User: What surface of the target, a DUF4258 domain-containing protein, does this 91-residue minibinder cover?
Target sequence: MNHTPIPPNLLNDAYNRIGGLPFKHRGIMINRELIKATMEILNAESNKSLPQNHRNVVWENTPDGLDKRIKESLNTDQRRANIISDVLEEAGIVEIIQVINPKTGRTVKGTKLLQEWTW
Starting binder: MEELIRRIVRNLEEVAKTATPEEKEAIRSIIRMLEENGSVVAAYREGGIDFAIRVYRGGANIETSYRLLRENPRYAEFIKRIARALAEAMQ

The two are predicted to dock like this:
């Protein structure tokens, strides 16, 4: 239940680490608003992580994924969680993880904010 | 959800009985987190162990390092045992 806005200096560091904003990557616009929303959503989780897309988990009571939270935050239908996660991973801001459904053994990608980028 | 957490803890205690010292420490830390605050997320990251259990209504997931799973067969085996313990608790 951490809804603390990202500190401005940390956010500026993230923007500078990524560089060249805004730009298109794999058909979506990578901009300051998307980066800020993604980092704030991840930091609000107690483990700083979310599955990227809950639709790839087989049971109906899975937690909301990063994609749904970004869509709600930015009021859009566009799927962007995997793409922004790859951009943030390349910049060293997040780690791509595996989320394992124990019942089925199936896995989906998740995104975790690296410790140096948490607040 | 209290009953699911209790079953998870019991099953994790069984995994710990045959675990390495480092794996035992990770499991005991996870158990403590699950029990102390009714925590829905319990995480451990030290040494070559990096995973979390996220508990929600009706089930639980494991979150772990993609690279550790791919690069360390012993670690992958450990995570499979954790997954089995969770799966049995959710039956």

Expert: It covers an exposed strand edge and nearby loops. Binder strand 3 pairs with the backbone of target Gln98 and Ile100, strands 1 and 2 reach the region around target Asn47, and helix 4 rests on target Pro102. All structures and binding changes here are computed, with none measured in a lab.

User: The starting design is our baseline. Its loop residue Arg57 grazes target Asn61, and Ile79 in helix 4 grazes target Ile100. Does R57Y+I79A improve recognition?

Expert: No, predicted recognition worsens sharply. Both replacements keep those faint touches, so contacts don't explain it. Alanine may leave helix 4 underpacked.

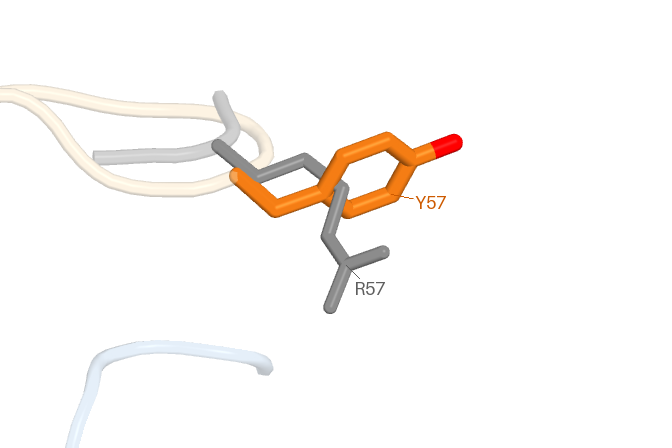
R57Y, with no target residue near enough to draw; close-ups show old side chains in gray, new ones in orange and target residues in blue. Throughout, dashed lines are the polar contacts of just the one model drawn; the text follows the consensus of the predictions, so the two can differ.

User: Binder Arg54 in strand 2 forms a salt bridge with target Glu45 and hydrogen-bonds to target Ser49's backbone. Binder Ile62 pairs with target Ile100, and binder Ala87 meets target Pro102. Does R54Q+I62M+A87R make the binder less effective?

Expert: Yes, far less in the prediction, and no reliable pose emerges. Glutamine cannot form a salt bridge, and arginine may crowd the proline.

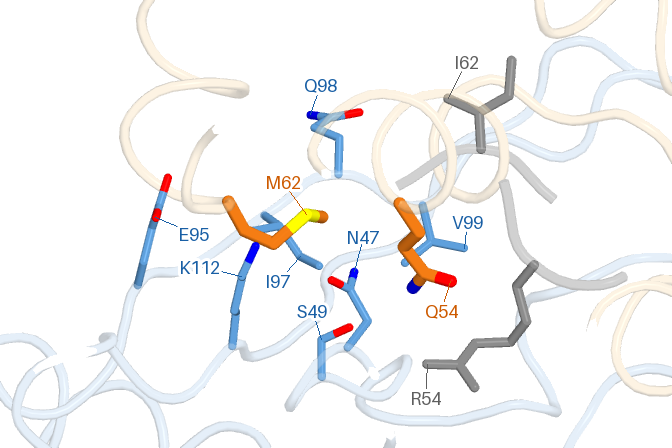
R54Q and I62M on the baseline pose, with target Asn47, Ser49 and Val99.

User: Binder Arg45 in strand 1 forms a salt bridge with target Glu95, and binder Met90 lies against target Pro102 and Lys103. Changing Ile62 too, how does R45A+I62V+M90Q rank against the baseline?

Expert: The baseline is predicted to bind far more strongly. Ala45 has no lasting contact, Val62 keeps its backbone bond but stops packing on target Ile100, and binder positions 83 and 90 leave target Pro102. A new salt bridge from binder Asp50 to target Lys112 apparently cannot compensate.

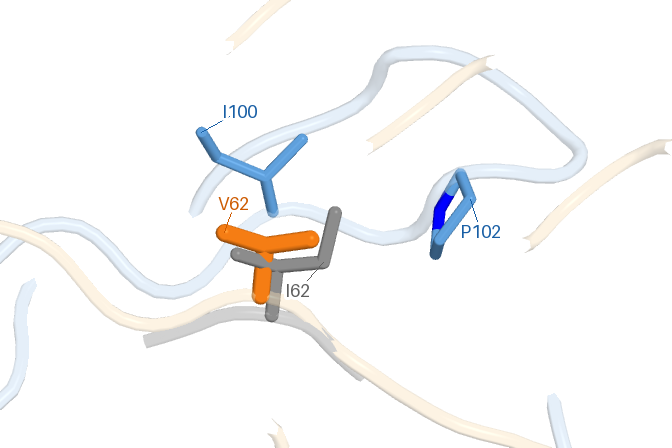
I62V beside target Ile100 and Pro102.

User: Binder Glu63 in strand 3 hydrogen-bonds to target Asn47 and Ser49, while binder Ala83 and Leu86 rest on target Pro102. Tell me if E63D+A83R+L86I compromises binding.

Expert: Yes, modelled binding is badly compromised, leaving the pose uncertain. Aspartate may fall short of its partners, or the helix swaps may spoil the fit around the proline.

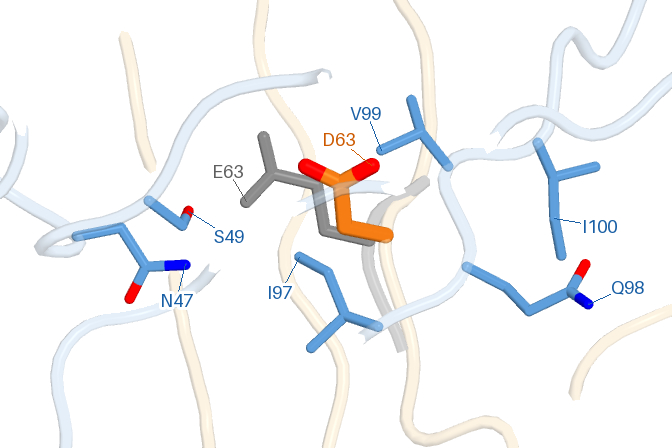
E63D on the baseline pose, with target Asn47, Ser49 and Val99.

User: Binder Tyr56 in strand 2 lies against target Thr62 and Pro63. Changing Ala83 too, is binding better with Y56L+A83P?

Expert: No, it is predicted to be much worse, without a dependable pose. Proline lacks the backbone hydrogen a helix needs, so it may distort helix 4.

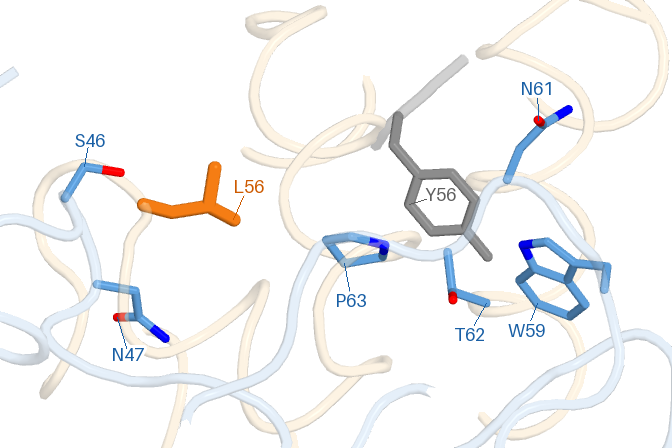
Y56L on the baseline pose, with target Trp59, Thr62 and Pro63.

User: Binder Asp50 sits near the like-charged target Glu95. Binder Asn61 touches target Trp59 and Val99, and binder Tyr66 in helix 3 touches target Gln98. Does binding go down after D50S+N61T+Y66L?

Expert: No, it stays about level in the model, so the baseline stands. Ser50 and Thr61 make little contact, and the binder loses some packing on target Pro63 and Pro102. Leu66 spreads across target Ile96 to Gln98 and binder Ser65 hydrogen-bonds to target Glu95, perhaps balancing the losses.

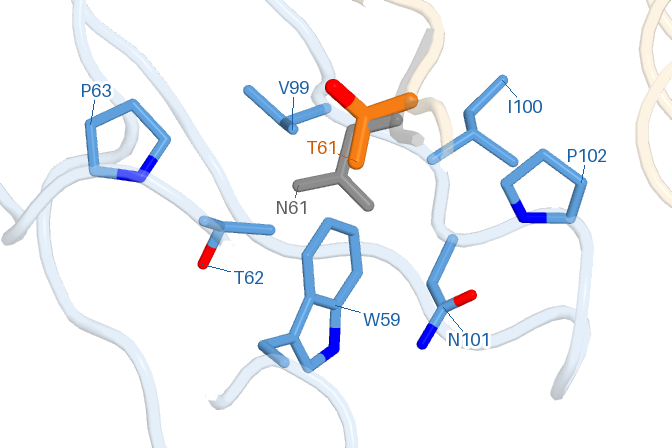
N61T near target Trp59, Val99 and Ile100.

User: At binder positions already described, does Y56Q+N61S+Y66N improve recognition?

Expert: No, predicted recognition is essentially unaffected, and the swaps are dropped. Gln56 only brushes the target, Ser61 keeps target Trp59, and Asn66 hydrogen-bonds to target Gln98. In this combination, neither tyrosine seems indispensable.

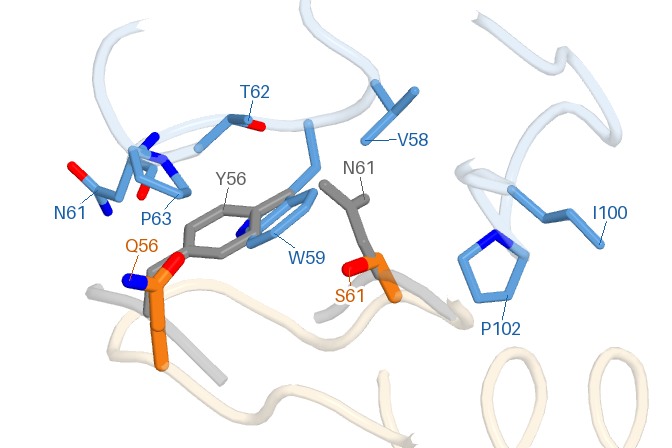
N61S and Y56Q near target Trp59, Thr62 and Pro63.

User: The binder's loop residue Gly38 has no stable contact, while its Tyr66 touches target Gln98 and its Met90 touches target Pro102 and Lys103. Does G38E+Y66E+M90E make it less effective?

Expert: No, it is predicted to be more effective and becomes the baseline. Glu66 hydrogen-bonds to target Gln98, and binder Glu90 and Asp50 form salt bridges with target Lys103 and Lys112, respectively. Glu38 stays free, and binder Tyr56 leaves target Pro63. Acidic groups plausibly suit this lysine-bearing surface, though no single swap can take the credit.

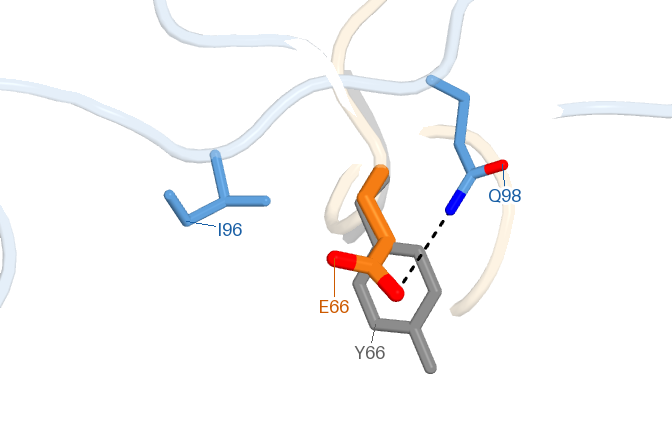
Y66E beside target Ile96 and Gln98.

User: Binder Met1 makes no lasting contact, and binder Asn61 touches target Trp59 and Val99. Which binds more strongly, M1L+N61T or the baseline?

Expert: The baseline, according to the prediction. Leu1 stays free, and Thr61 keeps only target Trp59. Losing target Val99 may matter, although N61T was tolerated in another combination.

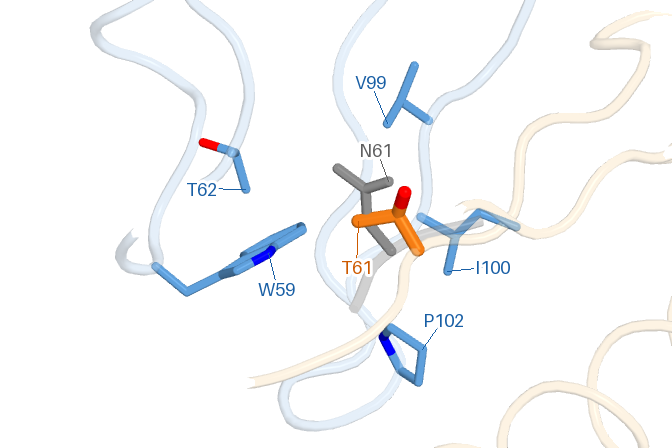
N61T near target Trp59, Thr62 and Val99.

User: Binder Ile62 pairs with target Ile100, and binder Leu86 and Ala87 cover target Pro102. Tell me if I62E+L86T+A87S compromises binding.

Expert: Yes, predicted binding falls steeply, with no trustworthy pose. All three swaps put polar groups by a nonpolar patch, where shedding water is probably costly.

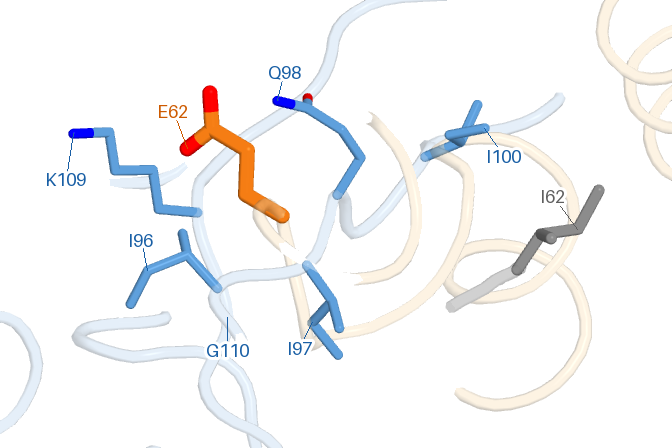
I62E on the baseline pose, with target Gln98 and Ile100.

User: The binder's loop residue Val40 has no stable contact, and Ala43 in strand 1 grazes target Asn47. Is binding better with V40T+A43G?

Expert: Yes, modelled binding is better, making this the baseline. Neither new residue holds a contact, but binder Arg45 gains a hydrogen bond to target Gln115 and binder Tyr56 regains target Pro63. The benefit may be indirect, through a small shift in how the sheet sits.

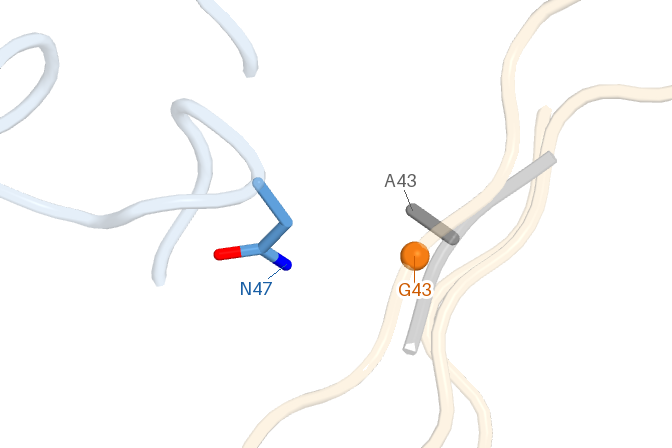
A43G beside target Asn47.

User: Binder Leu69 in helix 3 rests on target Gln98, and binder Ile79 grazes target Ile100. Does binding go down after L69M+I79R?

Expert: Yes, the prediction drops sharply and gives no clear pose. As with the earlier alanine, replacing Ile79 may disturb the binder's own packing.

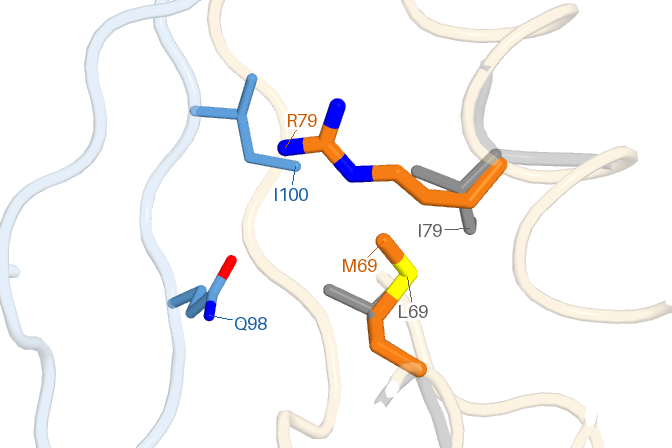
L69M and I79R on the baseline pose, with target Gln98 and Ile100.

User: Binder Tyr56 now lies against target Trp59, Thr62 and Pro63, and binder Glu90 against target Lys103. Does Y56F+E90K improve recognition?

Expert: No, predicted recognition is far worse, and the pose is unresolved. Lys90 could repel target Lys103, though the lost tyrosine hydroxyl may also contribute.

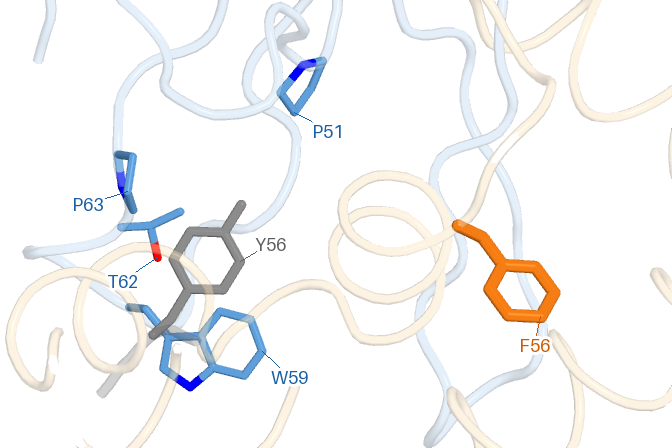
Y56F on the baseline pose, with target Trp59, Thr62 and Pro63.

User: Binder Asp50 bridges to target Lys112, binder Ala60 grazes target Trp59 and Pro102, and binder Glu63 bonds to target Asn47 and Ser49. Does D50S+A60L+E63S make the binder less effective?

Expert: Yes, much less in the model. The serines lose those polar links, Leu60 only skims the surface, and binder Arg45 releases target Gln115. Those losses likely outweigh extra packing by binder Ile62 and a bond from binder Ser65 to target Glu95.

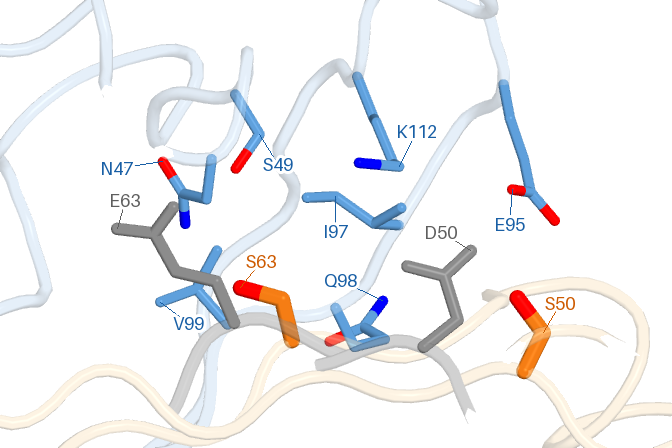
E63S and D50S near target Asn47, Ser49, Glu95 and Lys112.

User: Binder Val41 rests on target Asn47, and binder Arg57 brushes target Trp59 and Asn61. Changing Glu63 too, how does V41T+R57E+E63I rank?

Expert: The baseline is expected to bind far more strongly, and the variant has no settled pose. Isoleucine cannot supply glutamate's hydrogen bonds, which is one plausible cause.

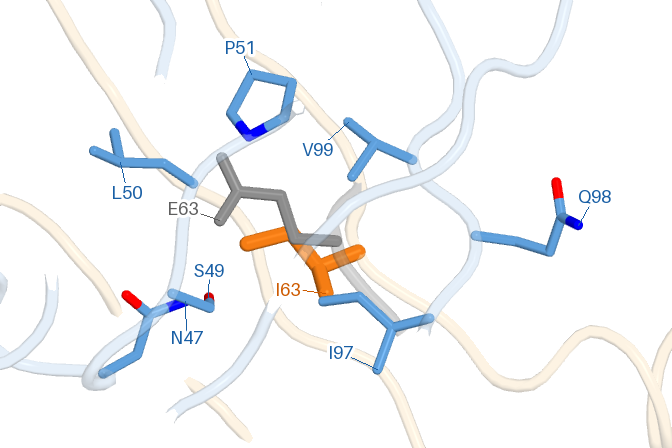
E63I near target Asn47, Ser49 and Val99.

User: Binder Leu69 and Ala83 rest on target Gln98 and Pro102, respectively. Tell me if L69N+A83N compromises binding.

Expert: Yes, severely in the prediction, with no convincing pose. Asparagine is polar and a poor helix former, so it may suit neither site.

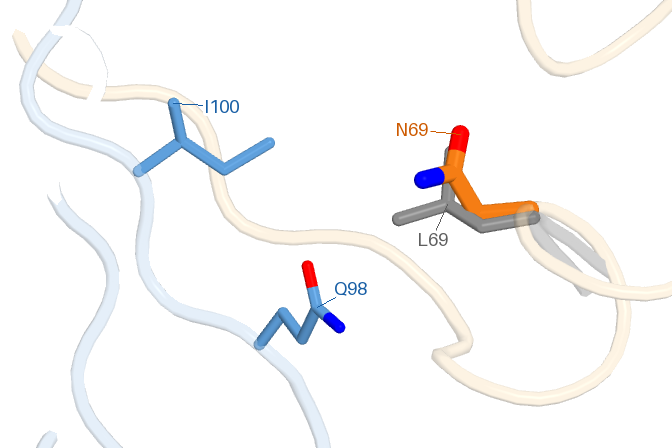
L69N on the baseline pose, with target Gln98 and Ile100.

User: Binder Arg54 now engages target Glu45, Asn47, Ser49 and Pro63, while binder Ile62 pairs with target Ile100. Is binding better with R54Q+I62L?

Expert: No, computed binding is far worse and the pose is doubtful. Losing arginine's charge and reach could explain it, but both R54Q variants also change Ile62.

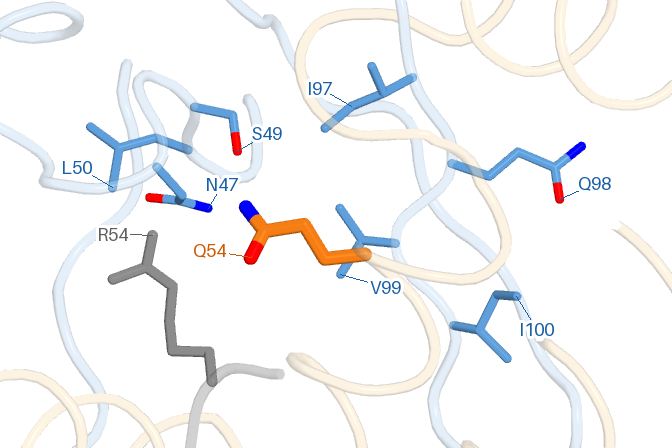
R54Q on the baseline pose, with target Asn47, Ser49 and Leu50.

User: Binder Ala60, Glu63 and Leu69 have the contacts already described. Does binding go down after A60T+E63Q+L69V?

Expert: Yes, predicted binding goes down a long way. Thr60 grazes target Pro102, Gln63 keeps both hydrogen bonds, and Val69 still meets target Gln98. However, binder Arg54 loses its bonds to target Asn47 and Ser49. Perhaps glutamate's charge helps position that arginine.

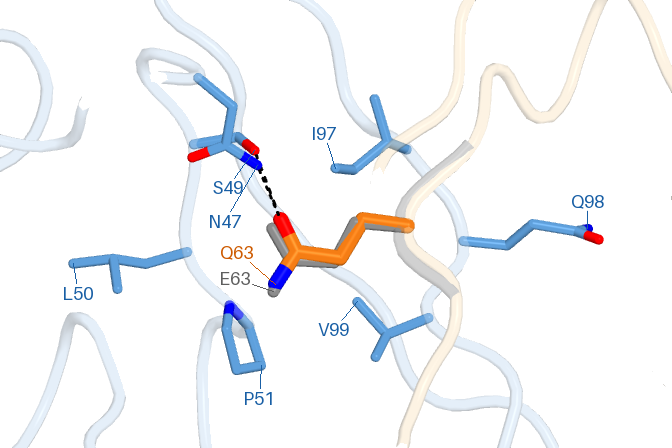
E63Q near target Asn47, Ser49 and Val99.

User: Binder Glu63 also rests on target Val99, and binder Ala83 on target Pro102. Does E63K+A83V improve recognition?

Expert: No, modelled recognition worsens greatly, with no firm pose. Lysine reverses the charge within the polar network, and branched valine may crowd the proline.

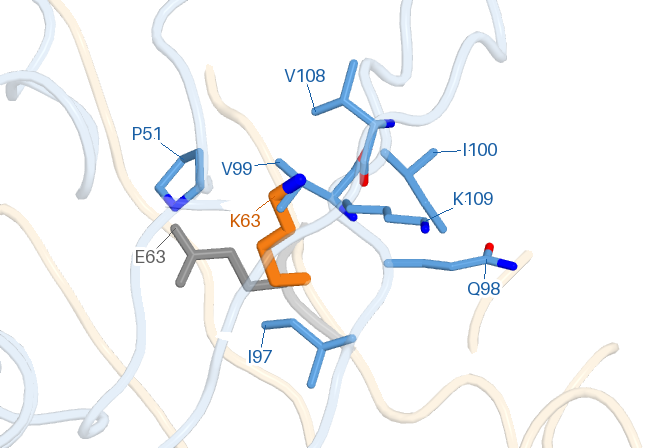
E63K on the baseline pose, with target Ile97, Gln98 and Val99.

User: Which design comes out best overall?

Expert: The one carrying G38E+V40T+A43G+Y66E+M90E, from steps 8 and 11. It is predicted to bind far better than the start, with a confidently modelled interface.
Final binder: MEELIRRIVRNLEEVAKTATPEEKEAIRSIIRMLEENESTVAGYREGGIDFAIRVYRGGANIETSERLLRENPRYAEFIKRIARALAEAEQ

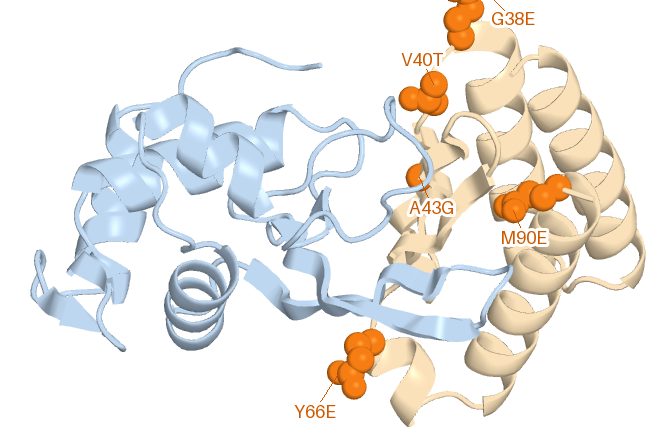
The final complex, with the target pale blue, the binder pale orange and side chains that differ from the start as orange spheres.

User: What does this target want from a binder?

Expert: The predictions favor a strand whose positions 62 and 64 pair with target Ile100 and Gln98, with isoleucine at 62. Beside it, they favor binder Glu63 and Arg54, long charged side chains that reach target Asn47 and Ser49, with the arginine also bridging to target Glu45. Binder Arg45 reaches target Gln115, and binder Asp50 pairs with target Lys112.

Nonpolar packing completes the interface: binder Ala83, Leu86 and Ala87 on target Pro102, and binder Leu69 on target Gln98. Binder positions 56, 61 and 66 appear more adaptable. The best design has glutamate at 66 and 90, although its final model shows packing there without the earlier hydrogen bond and salt bridge.

Every step changes several residues, so individual roles remain inferences. Still, the predictions argue against replacing binder Ile62, Glu63, Leu69 or Ile79, enlarging binder Ala83, making the patch over target Pro102 polar, or facing target Lys103 with a positive charge.